# Mutating a minibinder against a BadM/Rrf2 family regulator

The target is a BadM/Rrf2 family transcriptional regulator from Desulfoluna, and the sequence here may cover just one domain. The site is a mostly helical surface that also takes in the N-terminus, with hydrophobic side chains bordered by charged ones.

Target sequence: MKLSTKSRYGARILVELARHHATGIPLQVSEIARRQDIPMKYLEQLIRLLRLAGIVRSVRGPKGGHVLNVPPEEISLGRVVRLFEGQDELVECISSPETCIKATSCRFRQAWKEATDALYANLDQVKISDLMDPHSPTQK

The starting binder, 87 residues long: GEEEDEEEEEEIKEMLEPLEQWVEFVFDVFDESQEDAAIKFLEVIIKVLEKIMKAVPGNPKAQKLVREFLEKIEKMMEEAKEEAEES

Here is the predicted structure of the unmutated complex.
Amino acid sequence: MKLSTKSRYGARILVELARHHATGIPLQVSEIARRQDIPMKYLEQLIRLLRLAGIVRSVRGPKGGHVLNVPPEEISLGRVVRLFEGQDELVECISSPETCIKATSCRFRQAWKEATDALYANLDQVKISDLMDPHSPTQK
Amino acid sequence: GEEEDEEEEEEIKEMLEPLEQWVEFVFDVFDESQEDAAIKFLEVIIKVLEKIMKAVPGNPKAQKLVREFLEKIEKMMEEAKEEAEES
């Protein structure tokens, strides 16, 4: 049930790109970093992962930047979290029970599994398009 | 004893940390127009906290840690509802 900051920032990057998707105007890394308060080096790492997954593409040149490569209504939060965390299980002891041989950890195992399943069920129902501000200042 | 209570308290802190990351995710990613989705997500977290509370009946310090976290979530939910109603 643990998340890294990759999933939080990854989702925020995608929402920012989605707000500009209809305009077709690429966003530069510096602009996204400023708007979302994400360290530039970290943002570049996350953008690379999104590009490798086919979710983002880059446009070269002085007016270049990044755009969504997939409609925002087709990007679920569950897809984003799985991309950055690499597994459906959110706590290591669920996937590797031998690491959770503490007495108290074992008695919570069922609750962690139920929570993990329910959290991902919720994430799969939420799309990036559901998180957009319809009155973006960059829209006409 | 005291030593067993401290080990249980530490284990509870280790379990609360992932839950806190999920709460932060909800409030970073969902805006006020997504109140219903955010509430459903937080209800899953609250259910886990209630089960943890029941698993430590003889440890008042562990119970206090869980209760304080529940109160934090409830306060954040009330603040989010107030912002949504104002918009």

All structures and outcomes here are computed rather than measured, with binding judged from models of the complex.

At the start, the binder's first helix lays Met15, Pro18 and Leu19 against target Trp112. Further along, binder Trp22 and Phe25 cover a patch that includes target Leu3, Leu77, Val81, Leu119 and Leu123, and binder Asp28 pairs with target Arg8 and Arg12. A loop then leads to the second helix, whose Phe41, Val44 and Val48 follow the target helix from Leu123 back to Ala115.

Each variant is built on, and compared with, the best design so far, which I call the reference.

## 1. Glutamate 14 to aspartate

Going by the prediction, this mutation appears to be neutral, so the reference stays. Neither residue makes a lasting contact with the target, and shortening the side chain preserves its charge.

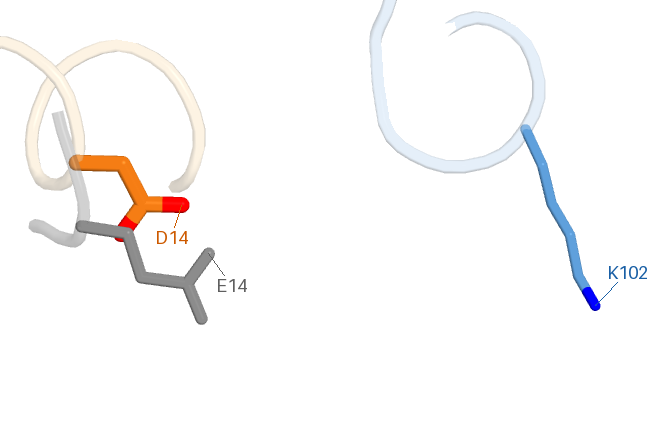
Glutamate 14 to aspartate near target Lys102, with the old side chain in gray, the new one in orange and the target in blue. Here and below, any dashes link polar atoms that lie close in one sampled model; only those that persist from model to model count as bonds in the text.

## 2. Alanine 55 to leucine

Following this mutation, predicted binding is enhanced, and the variant becomes the reference. Ala55, on the binder's second helix, touches only target Phe108. Leucine also lies against target Arg107 and hydrogen bonds to it through the binder backbone, while binder Met15 picks up target Ala111. The larger hydrophobic side chain probably fills space that alanine leaves empty.

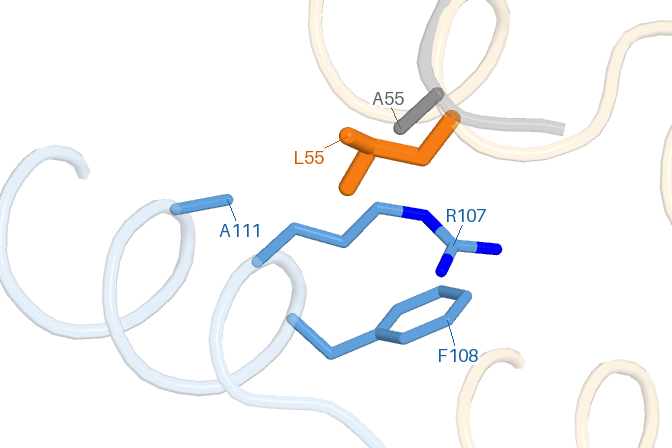
Alanine 55 to leucine beside target Arg107, Phe108 and Ala111, with the old binder laid onto the new pose.

## 3. Valine 44 to phenylalanine

This variant is predicted to bind less tightly than the reference and is dropped. Binder Val44 sits against target Ala118, Leu119 and Asn122, and phenylalanine loses Asn122. Contacts shift elsewhere too: some form, but binder Met15 leaves target Ala111 and binder Trp22 leaves target Tyr120. The ring may be too bulky for this close approach between helices.

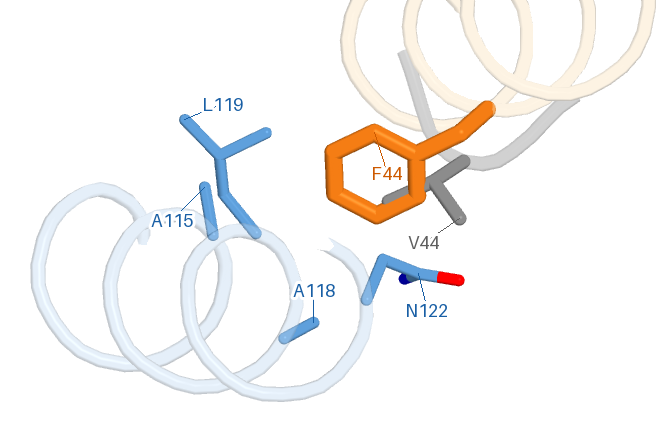
Valine 44 to phenylalanine with target Ala115, Ala118, Leu119 and Asn122.

## 4. Glutamate 8 to tyrosine

Honestly, this mutant looks like a step backward in the model, so glutamate stays. Tyrosine still touches target Phe108 but trades the salt bridge with target Arg107 for contact with Thr104. Binder Met15, Gln21 and Leu55 also lose interactions, which suggests that the trouble lies in accommodating the ring more than in losing the charge.

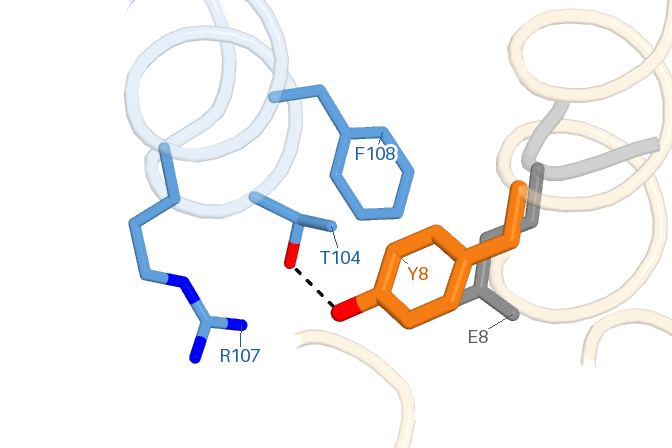
Glutamate 8 to tyrosine among target Thr104, Arg107 and Phe108.

## 5. Glutamate 7 to arginine, leucine 19 to asparagine, aspartate 28 to glutamate

Here the mutations sharply lower predicted binding and are discarded. In the reference, binder Glu7 grazes target Thr104, binder Leu19 rests on target Trp112, and binder Asp28 forms salt bridges with target Arg8 and Arg12. The variant cannot be placed reliably on the target, so there are no new contacts to read. A polar group in a hydrophobic patch or altered charge pairing could each hurt, but the cause is unresolved.

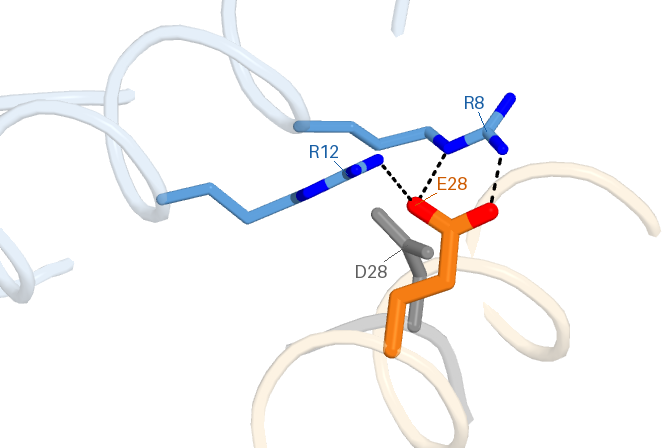
Aspartate 28 to glutamate with target Arg8 and Arg12.

## 6. Leucine 19 to tryptophan, glutamine 34 to glutamate, valine 48 to alanine

With these mutations, the model suggests the binder may well hold the target less avidly, and none is kept. Binder position 19 moves from target Trp112 to Ala115, which the shortened binder Ala48 now hardly reaches. Binder Glu34 touches target Asp130 but loses glutamine's hydrogen bond to its backbone, plausibly because a carboxylate has no hydrogen to donate. A salt bridge gained between binder Lys51 and target Glu114 apparently does not compensate.

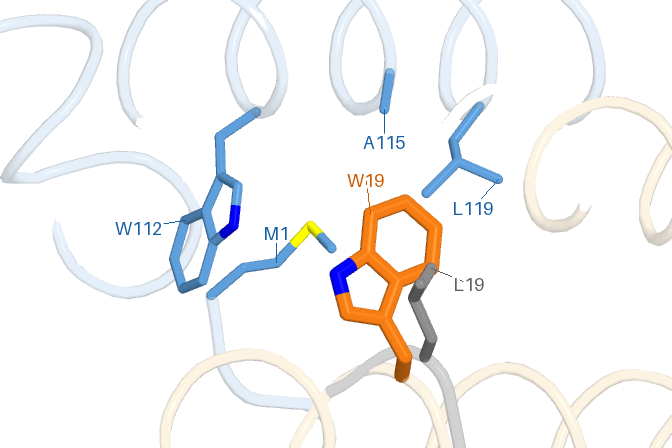
Leucine 19 to tryptophan among target Met1, Trp112, Ala115 and Leu119.

## 7. Valine 48 to proline

By the calculation, this mutation appears to compromise binding, so valine stays. Proline keeps valine's contact with target Ala115 and adds Glu114, so the local contacts don't explain the loss. A likely cause is strain in the binder's second helix, since proline lacks the amide hydrogen that helical hydrogen bonding needs.

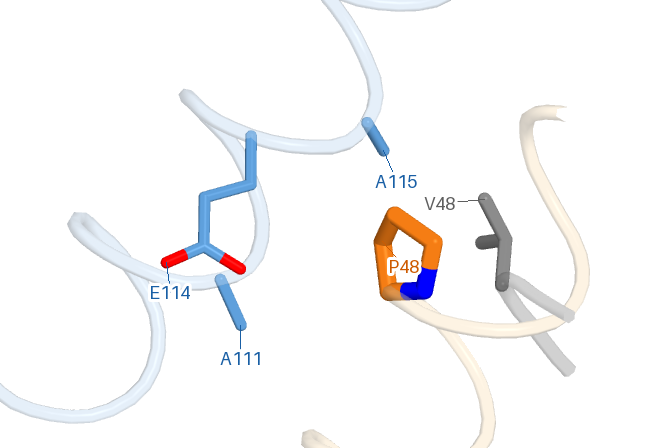
Valine 48 to proline beside target Ala111, Glu114 and Ala115.

## 8. Valine 29 to isoleucine

After this mutation, modelled binding is enhanced, and Ile29 joins the reference. At the end of the binder's first helix, valine touches target Ala11 and Leu77. Isoleucine keeps both and reaches target Leu131. The extra carbon seems to extend the hydrophobic packing enough to outweigh a lost contact between binder Gln21 and target Leu3.

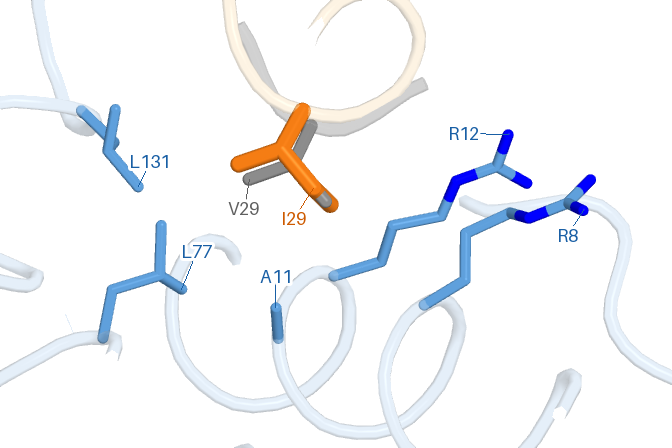
Valine 29 to isoleucine with target Ala11, Leu77 and Leu131.

## 9. Proline 18 to phenylalanine, alanine 37 to histidine, serine 87 to glutamine

The computed complex is tighter than the reference, and all three mutations carry forward. Binder Pro18 touches target Lys2 and Trp112, whereas phenylalanine spans target Met1, Trp112 and Leu119. Binder His37 reaches target Val126, where alanine has no stable contact, and position 87 stays clear of the interface.

Binder Glu11 and Glu14 now engage target Trp112 as binder Leu19 lets go, and binder Ile29 and Gln34 also shed contacts. Added packing and a helix freed of proline are both plausible explanations, but no single mutation can take the credit.

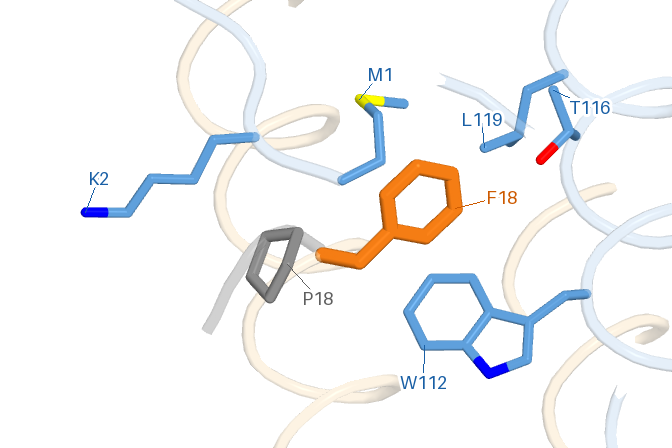
Proline 18 to phenylalanine among target Met1, Lys2, Trp112 and Leu119.

## 10. Phenylalanine 30 to tyrosine, serine 33 to aspartate, valine 48 to isoleucine

This mutant looks like an improvement in the prediction and becomes the reference. In the binder's loop, Tyr30 keeps phenylalanine's contacts with target Leu77, Val126 and Leu131, and Asp33 gives up serine's faint touch on target Pro134. Binder Ile48 extends from target Ala115 to Leu119, although binder Phe41 loses target Leu123. Isoleucine's longer reach may help, but it cannot be separated from the loop mutations.

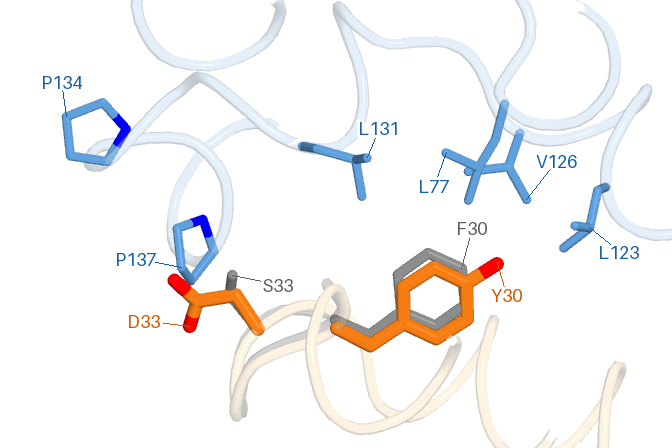
Phenylalanine 30 to tyrosine and serine 33 to aspartate near target Leu77, Val126, Leu131 and Pro134.

## 11. Glutamate 4 to leucine, glutamate 8 to serine, leucine 55 to isoleucine

Here the mutations keep predicted binding steady, and the reference stands. Binder position 4 loses only a marginal contact with target Arg107, and binder Ser8 replaces the salt bridge to that arginine with a hydrogen bond. Binder Ile55 covers target Arg107 and Phe108 as leucine does, so either isomer seems to serve.

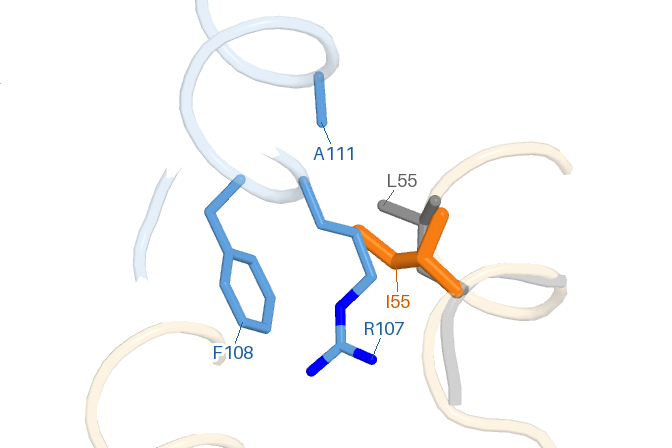
Leucine 55 to isoleucine beside target Arg107, Phe108 and Ala111.

## 12. Glutamate 11 to leucine, glutamine 21 to phenylalanine, phenylalanine 41 to tryptophan

With this set, the binder is expected to bind far less avidly, so it is dropped. Binder Glu11 hydrogen bonds to target Trp112, and binder Gln21 to the backbone of target Leu3. Their nonpolar replacements stay in contact with the target but lose those bonds. Binder Trp41 adds target Leu123, yet binder Tyr30 comes away from target Leu77 and Val126. Lost hydrogen bonds and crowding could both contribute.

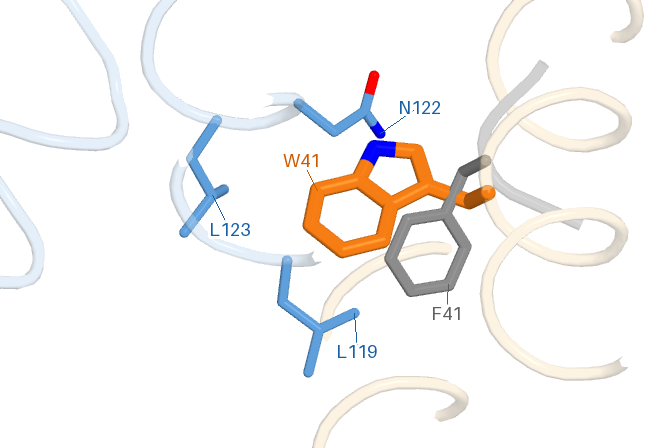
Phenylalanine 41 to tryptophan with target Leu119, Asn122 and Leu123.

## 13. Glutamate 14 to alanine

According to the model, this mutation appears to be neutral, and it is not adopted. Alanine touches target Trp112 as glutamate does, suggesting that the carboxylate adds little.

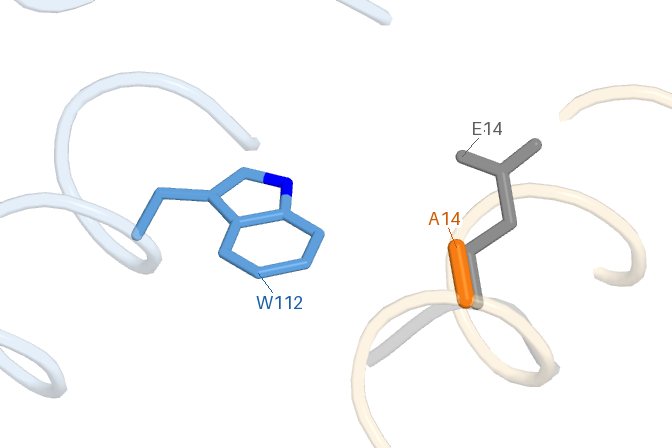
Glutamate 14 to alanine beside target Trp112.

## 14. Isoleucine 12 to leucine, glutamine 21 to leucine, aspartate 33 to asparagine

Following these mutations, computed binding is essentially unaltered, and the reference remains. Binder position 12 only brushes target Phe108 either way, and binder Asn33 gains just a glancing contact with target Asp133. Binder Leu21 loses glutamine's packing against target Lys2 and its hydrogen bond to target Leu3, so that bond looks dispensable in this combination.

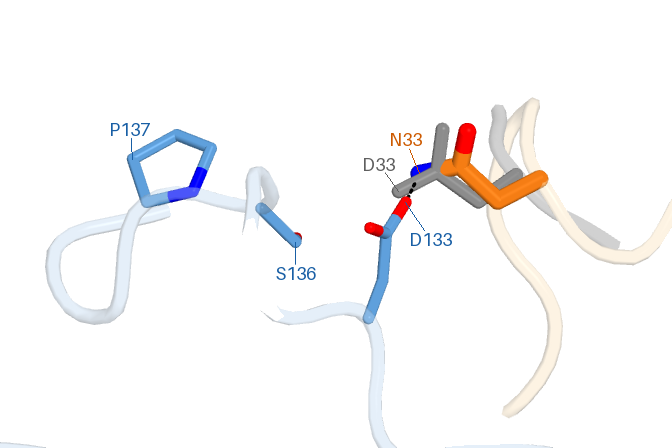
Aspartate 33 to asparagine near target Asp133, Ser136 and Pro137.

## 15. Glutamate 8 to glycine, glutamate 14 to arginine, phenylalanine 18 to leucine

This variant is predicted to bind about as tightly as the reference and does not replace it. Binder Gly8 loses the salt bridge to target Arg107, and binder Arg14 and Glu11 disengage from target Trp112. Binder Leu18 holds that tryptophan but exchanges target Leu119 for Lys2. Packing elsewhere may compensate, as binder Leu19 returns to target Trp112 and binder Val56 meets target Phe108.

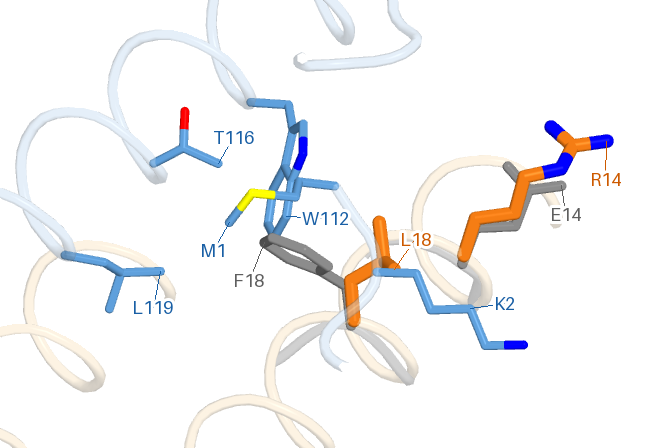
Phenylalanine 18 to leucine and glutamate 14 to arginine with target Lys2, Trp112 and Leu119.

## 16. Lysine 40 to arginine

Frankly, this mutant looks like a wash in the model, so lysine stays. Both side chains are positive and only skim target Asn122 from the second helix, which probably leaves little to gain or lose.

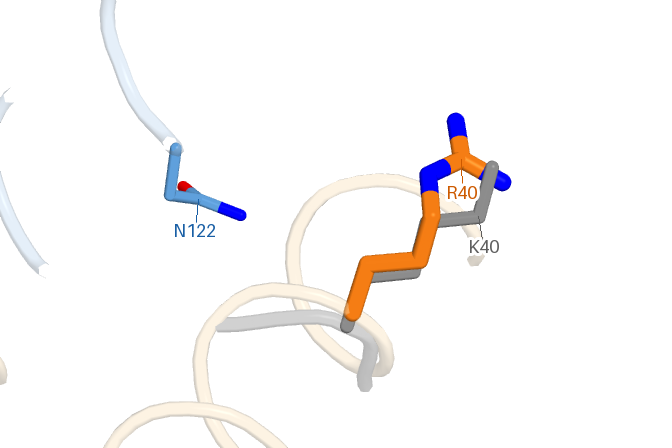
Lysine 40 to arginine near target Asn122.

## 17. Glutamate 8 to aspartate, phenylalanine 41 to lysine, valine 56 to glutamine

Here the combination greatly lowers modelled binding and is set aside. Binder positions 8 and 56 keep their previous contacts. Binder Lys41 stays on target Asn122 but leaves Leu119 for Val126, and binder Tyr30 again loses target Leu77 and Val126. I suspect the charge introduced at a largely hydrophobic spot, though lysine is not tested alone.

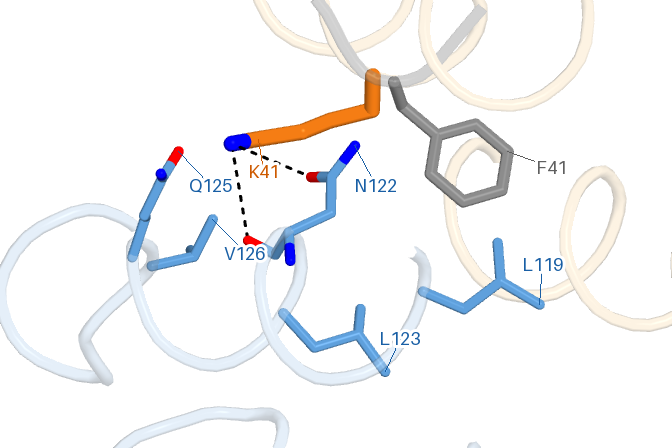
Phenylalanine 41 to lysine among target Leu119, Asn122, Leu123 and Val126.

## 18. Phenylalanine 25 to histidine, lysine 40 to histidine, valine 44 to histidine

With these histidines, the prediction is for much less avid binding, and none carries forward. Binder His25 keeps target Leu3 and Arg8 and hydrogen bonds to the backbone of target Ser4, but loses target Ser7, Leu77 and Val81. Binder His44 hydrogen bonds to target Asn122 and loses Ala118, while position 40 remains peripheral. The new polar bonds seem a poor trade for hydrophobic packing.

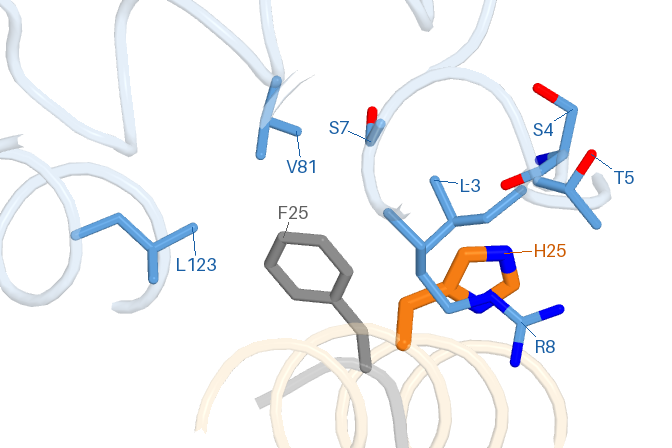
Phenylalanine 25 to histidine with target Leu3, Ser4, Ser7, Arg8 and Val81.

## 19. Glutamate 8 to aspartate

As predicted on its own, this mutation appears to be neutral, and the reference is unchanged. Aspartate preserves both the salt bridge with target Arg107 and the contact with target Phe108. That points to the mutations at binder positions 41 and 56 as the likelier source of the loss in variant 17.

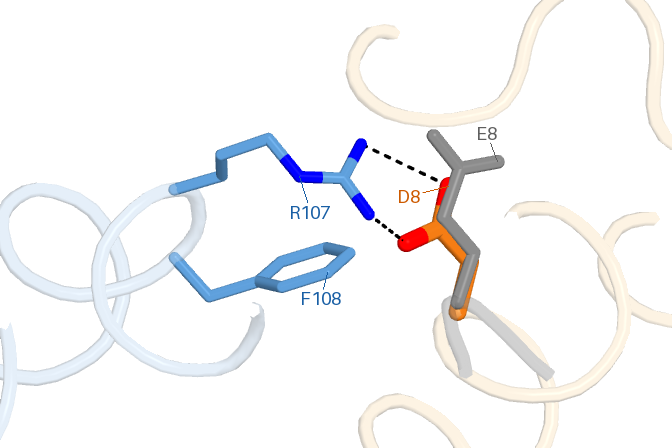
Glutamate 8 to aspartate beside target Arg107 and Phe108.

## The best design and what this target wants

The best design is variant 10, which is predicted to bind far better than the start and has a confidently modelled interface. It carries proline 18 to phenylalanine, valine 29 to isoleucine, phenylalanine 30 to tyrosine, serine 33 to aspartate, alanine 37 to histidine, valine 48 to isoleucine, alanine 55 to leucine and serine 87 to glutamine.

Final sequence: GEEEDEEEEEEIKEMLEFLEQWVEFVFDIYDEDQEDHAIKFLEVIIKILEKIMKLVPGNPKAQKLVREFLEKIEKMMEEAKEEAEEQ

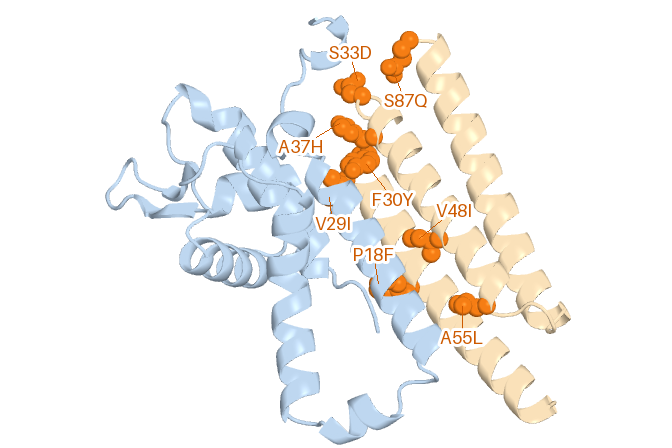
The whole final complex, with the target in pale blue, the binder in pale orange and side chains that differ from the start as orange spheres.

The predictions favor a continuous hydrophobic face with large side chains at its center. Binder Phe18, Trp22 and Phe41 gather around target Leu119, binder Met15 lies on target Trp112, and binder Phe25 and Tyr30 cover target Leu3, Leu77, Val81, Val126 and Leu131. Binder Asp28 supplies an acid for target Arg12, though its contribution is never isolated.

Around that center, they favor modest aliphatic growth. The clearest cases, each tested alone, are binder Leu55 against target Arg107 and Phe108, and binder Ile29 by target Ala11. Binder Phe18, Tyr30, His37 and Ile48 are supported only as parts of combinations. Binder position 14 is permissive, and position 8 appears to accept acidic or small residues.

The predictions argue against bulky rings at binder positions 8 and 44, where glutamate and valine do better, and against proline at 48. With less certainty, because those mutations come in groups, they also disfavor polar or charged residues at 19, 25 and 41, and tryptophan at 19 or 41.